The target is a MerR family transcriptional regulator from Nonomuraea muscovyensis, and the binder is a nanobody.

Target sequence, numbered sequentially from 1: MEQVADQLGTATEIARALHGLCANLTPAMIRGYAHRGHMVNRGHDKTGRPLYRVGDVLDLLIEKIAG
Starting binder sequence, numbered the same way: QVQLVESGGGLVQAGDSLRLSCAASGRTSGIKGSGWFRQALGKEREFVAVIDLILGFPYYTDSVKGRFTISRDNAKNTVYLQMNSLKPEDTAVYYCARSGGPLMRGAPDEKNYDYWGQGTQVTVSS

This is the structural model for those sequences.
């Protein structure tokens, strides 16, 4: 059983899932955070796309909203 | 600058429920997360649960998932831990803690928490 924060998704999947919380969060921003080293790739899906942890994205959003 | 006061601890029987409260006073701006740790006699203090105060997402240690629920009331500067189906293994002093940083990545690490309460005893008898 996985908690929301431990779930993995592609940048597109996560941006879509979190759209109601932050409409300005785009897949490009998520991939950019990973490229700049703010979070790490947690594996790949069956088609080779990088997977990211939802909790890692949530932490970055929390900083952006509160910070 | 933040004062944390835990309440709601006590002596209960296995299978019972308890609700812990952590009320914060003083400066609360910049606080992003609030959680609970516990320390059983003779053991190291361990992470139990955290909730982010901005978006409301919880995170739990494996041994309490499905039994404990963390929640917040931002208007009262209070965080709650509802503990259901208590077991003797849950016996511990429970500490409230708060952080100025987000915690979905670092919840178990005590060094990420800036403010701590004095603790409240929970004792679960068989």
């Amino acid at each position: 059983m996985e908690q929301v924060a431990d779930q993995l998704g592609t940048a597109t999947e996560i941006a879509r899932a979190l759209h109601g919380l932050c409409a300005n969060l785009t897949p490009a921003m998520i991939r950019g955070y990973a490229h700049r080293g703010h979070m790490v790739n947690r594996g790949h899906d069956k088609t080779g796309r990088p997977l990211y942890r939802v909790g890692d994205v949530l932490d970055l959003l929390i900083e952006k909203i509160a910070g | 600058q933040v004062q944390l006061v835990e309440s709601g601890g006590g002596l209960v029987q296995a299978g019972d429920s308890l609700r812990l409260s952590c009320a914060a006073s003083g400066r609360t701006s910049g606080i992003k997360g609030s959680g609970w740790f516990r320390q059983a006699l003779g053991k190291e203090r361990e992470f139990v649960a955290v909730i982010d105060l901005i978006l409301g997402f919880p995170y739990y240690t494996d041994s309490v998932k499905g039994r404990f629920t963390i929640s917040r009331d931002n208007a009262k500067n209070t965080v709650y831990l509802q503990m259901n189906s208590l077991k003797p293994e849950d016996t511990a002093v429970y500490y409230c803690a708060r952080s100025g940083g987000p915690l979905m990545r670092g919840a178990p690490d005590e060094k990420n928490y800036d403010y701590w309460g004095q603790g409240t005893q929970v004792t679960v008898s068989s």

Structures and binding outcomes alike are computed from models of the two proteins together, and none of them is measured.

What happens in the first trial, when Ile54→Pro + Leu55→Thr changes two neighbors in the binder's CDR2? In the starting design, which is the first baseline, Ile54 lies against the target's Ile62, Ile65 and Ala66, and Leu55 also touches Ile62.

The pair is predicted to impair binding severely, so the baseline stays as it is. The model finds no dependable placement for the variant, and so no new contacts can be read. A likely reason is that proline and threonine offer less greasy surface to this nonpolar helix face, though the trial cannot divide the blame between them.

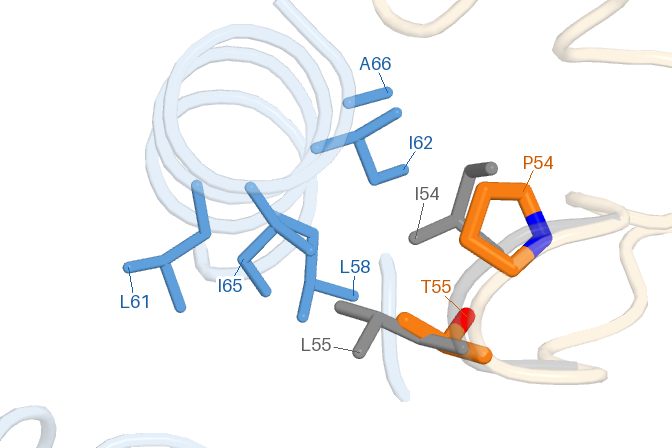
Ile54→Pro + Leu55→Thr laid onto the earlier design's pose, with the old side chains gray, the new ones orange and the target's Leu58, Leu61, Ile62, Ile65 and Ala66 blue. In every panel, a dashed line is a polar contact in that particular model; the text follows the consensus of the predictions, so the two can differ.

Can a long, positively charged side chain stand in for a tyrosine beside an acidic residue? The trial is Tyr59→Arg, also in CDR2. Tyr59 rests on the target's Gln3, Ala5 and Asp6, and hydrogen-bonds to Asp6.

Predicted affinity decreases sharply, and the baseline is kept. The variant has no reliable modeled position, so its contacts are unknown. Arginine's charge might seem to suit Asp6, but it has no aromatic ring, and that loss may matter more.

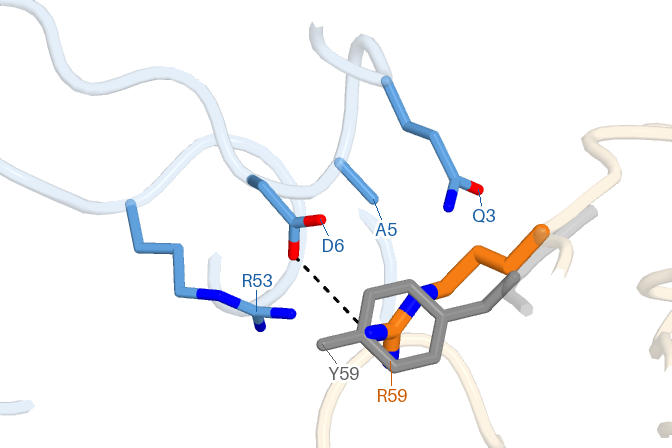
Tyr59→Arg, shown with the target's Gln3, Ala5, Asp6 and Arg53.

How does the interface respond to Ile54→Asn + Gly101→Val? The first replacement returns to the CDR2 residue that lies on Ile62, Ile65 and Ala66. The second is in CDR3, where Gly101 has no steady contact with the target.

Together they are expected to hurt binding badly, and neither is carried forward. Again the model cannot settle on a way for the variant to sit. Asparagine is polar where the target is greasy, which plausibly contributes, but the added bulk of valine could share the fault.

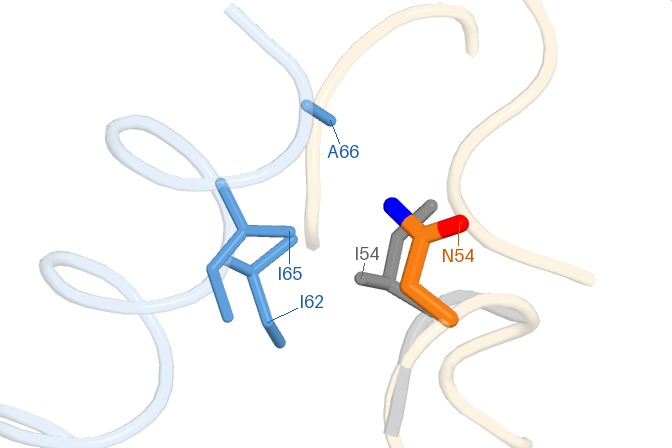
Ile54→Asn laid onto the earlier design's pose, with the target's Ile62, Ile65 and Ala66.

Does the side chain matter at a position whose listed contact comes from the backbone? Leu103→Asp tests this in CDR3, where the backbone of Leu103 hydrogen-bonds to the target's Asp59.

It does matter: the replacement is predicted to be very harmful, and leucine remains in the baseline. No trustworthy arrangement emerges for the variant. The probable cause is charge, since the new aspartate puts a second negative group close to Asp59.

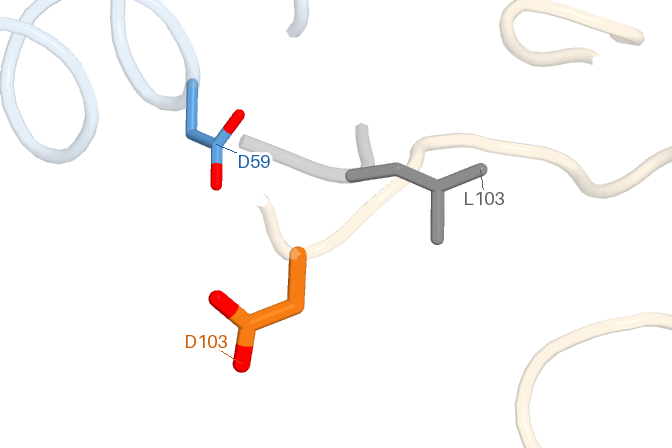
Leu103→Asp laid onto the earlier design's pose, with the target's Asp59.

What if two contact residues are both made smaller, as in Tyr59→Ser + Arg105→Asn? Tyr59 covers Gln3, Ala5 and Asp6 and hydrogen-bonds to Asp6. In CDR3, the side chain of Arg105 hydrogen-bonds to the backbone of the target's His38, while its own backbone bonds to Asp59.

Predicted affinity falls steeply, and the baseline is unchanged. The modeled complex is too uncertain to show what replaces the old contacts. Both new side chains are shorter, so lost reach is a reasonable explanation, with the two shares unresolved.

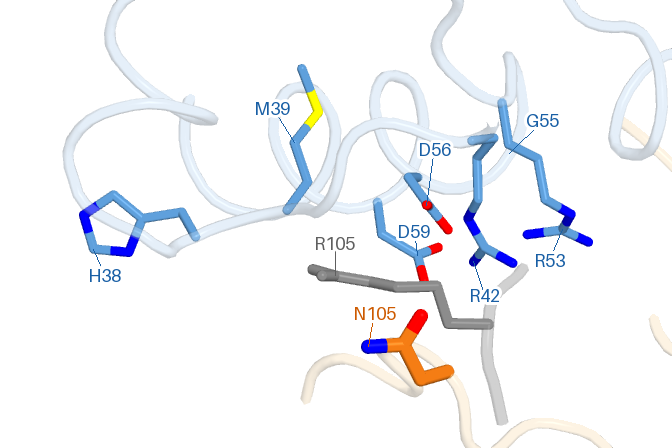
Arg105→Asn laid onto the earlier design's pose, with the target's His38, Met39, Arg42, Arg53, Gly55, Asp56 and Asp59.

And if the tyrosine's side chain is removed altogether while a nearby loop residue changes? The trial is Tyr59→Gly + Pro102→Leu. Tyr59 has the contacts already described, and Pro102, in CDR3, sits against the target's Asp59.

The pair is predicted to impair binding by a wide margin, so both original residues stay. The variant's position cannot be modeled with confidence. Glycine has no side chain to cover Gln3, Ala5 and Asp6, which probably hurts. What leucine does at 102 remains unclear.

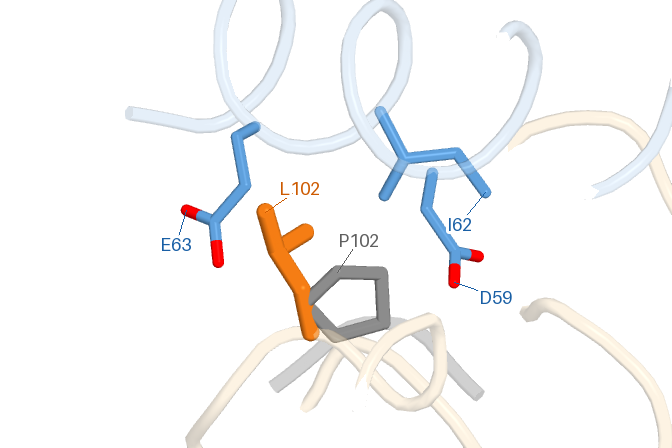
Pro102→Leu laid onto the earlier design's pose, with the target's Asp59, Ile62 and Glu63.

What do two aromatic rings do in place of two flexible greasy side chains? Leu55→Phe + Met104→Phe changes one residue in CDR2 and one in CDR3. Leu55 touches only Ile62. Met104 lies against Ala5, Gly55, Leu58 and Asp59, and its backbone hydrogen-bonds to Arg53 and Asp59.

This pair is predicted to improve binding, and both replacements enter the baseline. Phe55 now reaches Leu21, Leu61, Ile62 and Ile65, while Phe104 keeps every contact of the methionine. The wider greasy contact at 55 is a likely source of the gain, but the trial does not separate the two.

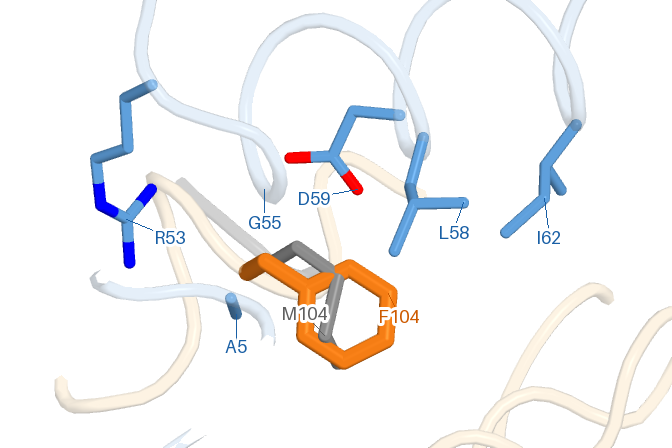
Met104→Phe, shown with the target's Ala5, Arg53, Gly55, Leu58, Asp59 and Ile62.

Does arginine at 59 fare differently when a nearby acidic residue is also lost? Asp52→Ser + Tyr59→Arg puts this to the new baseline. Asp52, in CDR2, touches the target's Ile62, and Tyr59 still holds Gln3, Ala5 and Asp6.

The combination is expected to hurt binding greatly, and the baseline stands. No clear set of contacts can be assigned to it. Tyr59→Arg was about as damaging on its own in the earlier baseline, so the lost ring may suffice to explain this, leaving the effect of serine at 52 unknown.

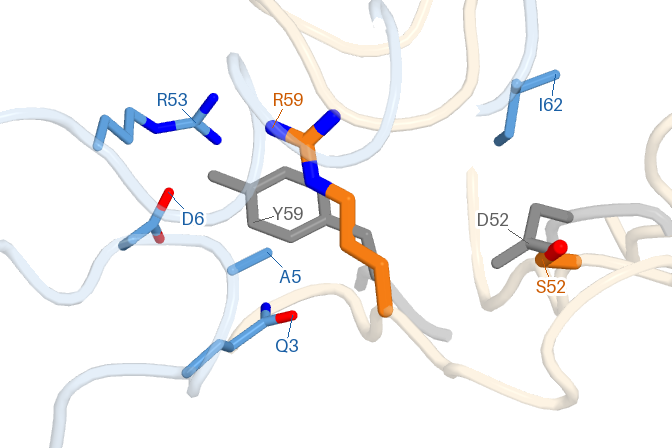
Tyr59→Arg + Asp52→Ser, shown with the target's Gln3, Ala5, Asp6, Arg53 and Ile62.

How much does one added hydroxyl group change? Phe55→Tyr keeps the ring in CDR2 that lies against Leu21, Leu61, Ile62 and Ile65.

Predicted affinity decreases, though not drastically, and phenylalanine is retained. Tyr55 still touches Leu21, Ile62 and Ile65 but loses Leu61. Elsewhere, the side chain of the binder's Lys65 gains a hydrogen bond to the backbone of the target's Met1, which evidently does not compensate. The polar hydroxyl is probably a poor match for such a greasy surface.

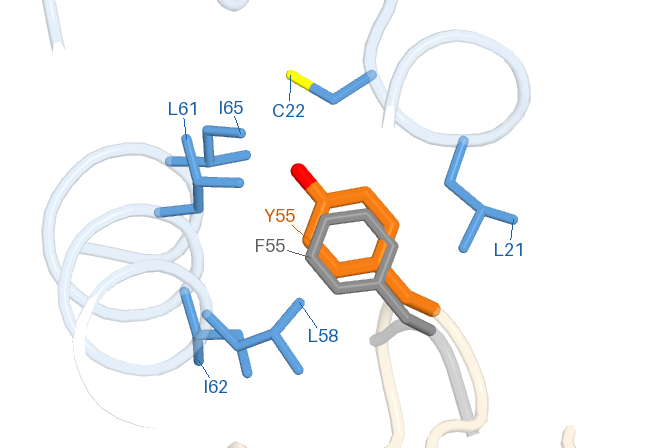
Phe55→Tyr, shown with the target's Leu21, Cys22, Leu58, Leu61, Ile62 and Ile65.

Can the other new phenylalanine give way to a charged residue? The trial is Phe104→Glu, in CDR3. Phe104 rests on Ala5, Gly55, Leu58 and Asp59, with backbone hydrogen bonds to Arg53 and Asp59.

Glutamate is predicted to be highly harmful here, so Phe104 stays. The variant's modeled placement is not dependable. It would bring a negative charge to a spot lined by Leu58 and the equally negative Asp59, a likely reason for the loss.

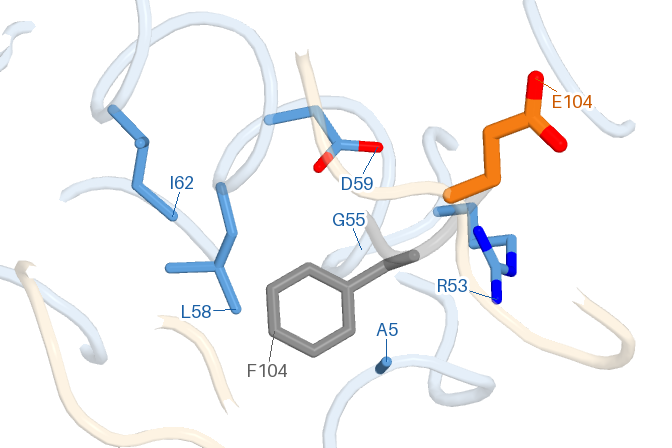
Phe104→Glu laid onto the earlier design's pose, with the target's Ala5, Arg53, Gly55, Leu58, Asp59 and Ile62.

What if CDR2 becomes greasier at one position and slightly more polar at another? Asp52→Leu + Phe57→Tyr does this. Asp52 touches Ile62, while Phe57 lies against the target's Val4, Leu21 and Leu58.

Binding is predicted to suffer heavily, and both original residues remain. The model offers no firm view of the new interface. Tyrosine's hydroxyl may be unwelcome among Val4, Leu21 and Leu58, yet leucine at 52 could equally be to blame.

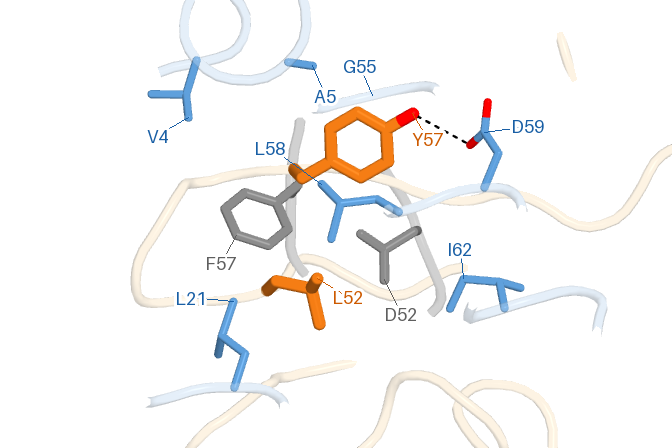
Phe57→Tyr + Asp52→Leu, shown with the target's Val4, Ala5, Leu21, Gly55, Leu58, Asp59 and Ile62.

How do Tyr59→Pro + Arg105→Thr behave together? Tyr59 keeps its contacts with Gln3, Ala5 and Asp6. For Arg105, only the backbone hydrogen bond to Asp59 is listed in the current baseline.

The result is a large predicted loss of affinity, and nothing is carried forward. Where the variant's residues would sit is left open. Proline lacks both the aromatic ring and the hydroxyl of tyrosine, which plausibly accounts for some of the damage; threonine's share cannot be told.

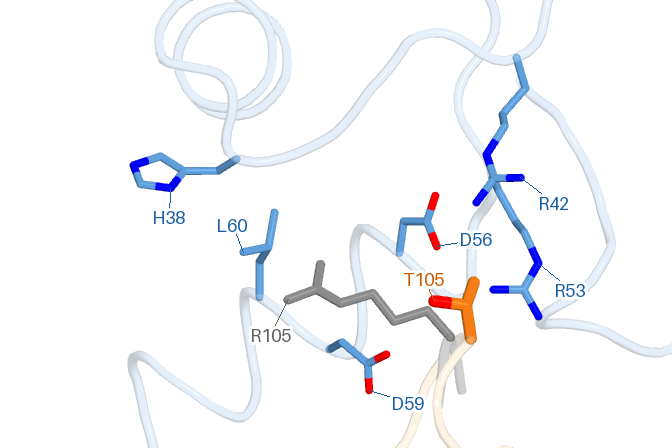
Arg105→Thr laid onto the earlier design's pose, with the target's His38, Arg42, Arg53, Asp56, Asp59 and Leu60.

Can a branched greasy residue replace the ring at 55 while CDR1 changes too? The trial is Gly33→Ala + Phe55→Ile. Gly33 has no steady contact with the target, and Phe55 covers Leu21, Leu61, Ile62 and Ile65.

The two together are predicted to impair binding strongly, so the baseline is untouched. Their contacts cannot be modeled reliably. Isoleucine is greasy but smaller than phenylalanine and not aromatic, which may weaken the fit; whether alanine at 33 adds harm is not shown here.

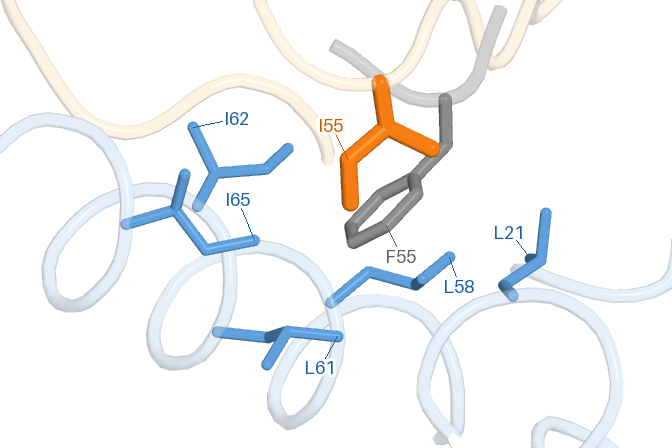
Phe55→Ile, shown with the target's Leu21, Leu58, Leu61, Ile62 and Ile65.

What does a modest trim do at 103, where aspartate was tried before? Leu103→Val keeps the CDR3 side chain nonpolar, next to the backbone hydrogen bond with Asp59.

The replacement is predicted to be helpful, and Val103 joins the baseline. Its backbone makes the same bond to Asp59, so the listed contacts do not explain the gain. Valine does avoid the negative charge that aspartate would bring.

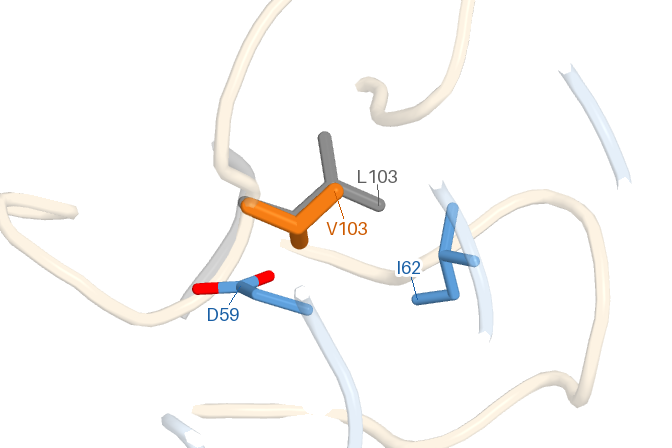
Leu103→Val, shown with the target's Asp59 and Ile62.

And how does Phe55→Ile do by itself? In the updated baseline, Phe55 reaches Leu21, Leu58, Leu61, Ile62 and Ile65.

It is expected to hurt, but less than it did alongside Gly33→Ala, and Phe55 stays. Ile55 holds on to Leu21, Leu61 and Ile62, losing Leu58 and Ile65, while Phe104 gains a contact with Ile62. Smaller size is the probable cause. The comparison hints that Ala33 did harm earlier, although the two baselines differ at position 103.

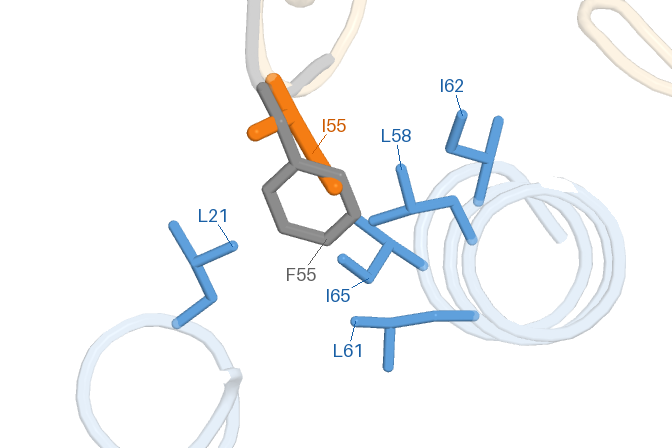
Phe55→Ile, shown with the target's Leu21, Leu58, Leu61, Ile62 and Ile65.

Is greasiness alone enough at 104? Phe104→Leu removes the ring that lies against Ala5, Gly55, Leu58 and Asp59, beside the backbone hydrogen bonds to Arg53 and Asp59.

Apparently not: predicted affinity drops severely, and Phe104 is kept. The whole binder shifts on the target, leaving Leu104 against Ala17 instead of its former neighbors. Leucine is smaller and has no ring, so it may not hold the original arrangement in place.

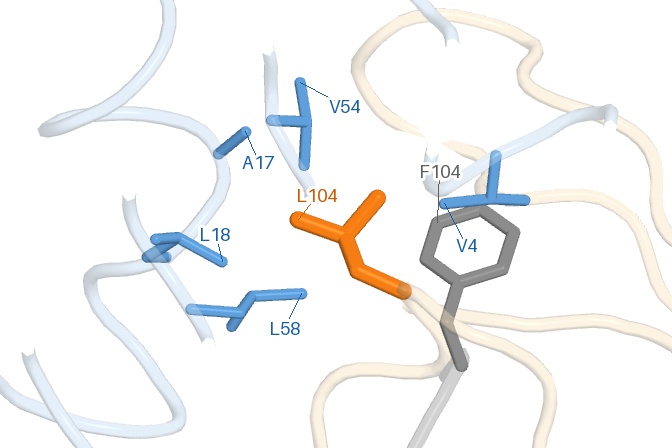
Phe104→Leu, with the old binder laid onto the new pose and the target's Val4, Ala17, Leu18, Val54 and Leu58 drawn.

What follows when Pro102→Arg + Phe104→Ser changes two CDR3 contact residues? Pro102 sits against Asp59, and Phe104 has the contacts just described.

Binding is predicted to be much weaker, and the baseline again holds. The variant's arrangement is unresolved. Serine is small and polar, so losing the large greasy ring is a likely factor. Any attraction between Arg102 and Asp59 does not rescue the pair.

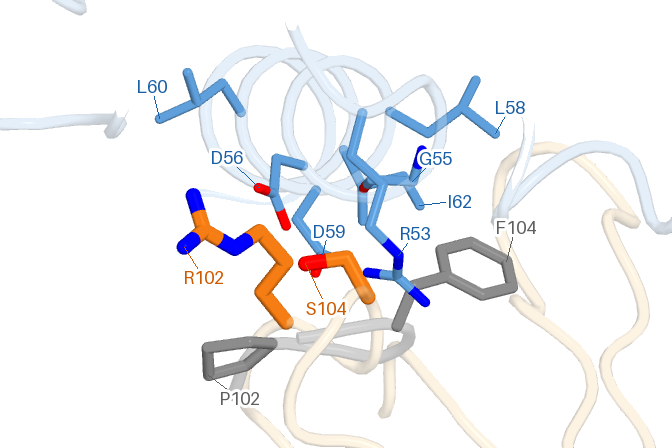
Phe104→Ser + Pro102→Arg laid onto the earlier design's pose, with the target's Arg53, Gly55, Asp56, Leu58, Asp59, Leu60 and Ile62.

Which design comes out best overall? It is the starting binder with Leu55→Phe, Met104→Phe and Leu103→Val, and its predicted affinity is far higher than the start's.

Final binder sequence: QVQLVESGGGLVQAGDSLRLSCAASGRTSGIKGSGWFRQALGKEREFVAVIDLIFGFPYYTDSVKGRFTISRDNAKNTVYLQMNSLKPEDTAVYYCARSGGPVFRGAPDEKNYDYWGQGTQVTVSS

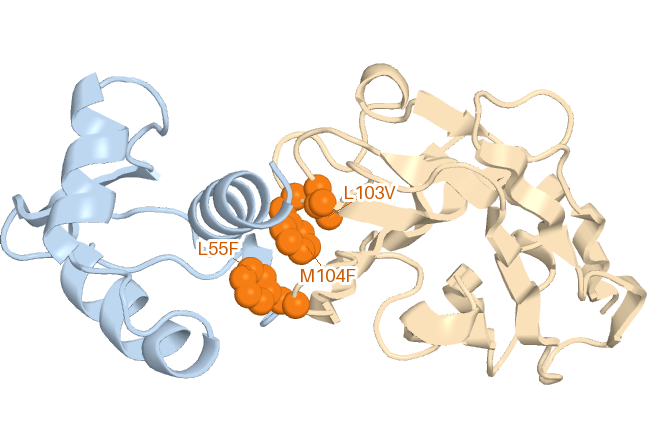
The whole final complex, with the target pale blue, the binder pale orange and the side chains that differ from the start shown as orange spheres.

What, then, does this target want from a binder? The predictions favor a broad greasy surface in CDR2, laid over the helix residues Leu21, Leu58, Leu61, Ile62 and Ile65. Phenylalanine at 55 suits it better than tyrosine or isoleucine. Ile54 and Phe57 also belong to this surface, but their replacements were tried only in pairs, so the case for keeping them is weaker.

At 59, the predictions favor tyrosine, which combines a ring with a hydrogen bond to Asp6. Arginine fails there even alone, while serine, glycine and proline fail only in company. At 104, a large aromatic side chain is favored against Ala5, Gly55, Leu58 and Asp59; glutamate and leucine each do badly alone.

Near Asp59, position 103 favors a modest nonpolar side chain, with valine ahead of leucine, and added negative charge is best avoided. Asp52, Pro102 and Arg105 are safest left alone, though no trial isolates them. Lys32, which forms a salt bridge with the target's Glu63 in the final model, is never tested, nor are Tyr60 and Lys65, which both touch Gln3.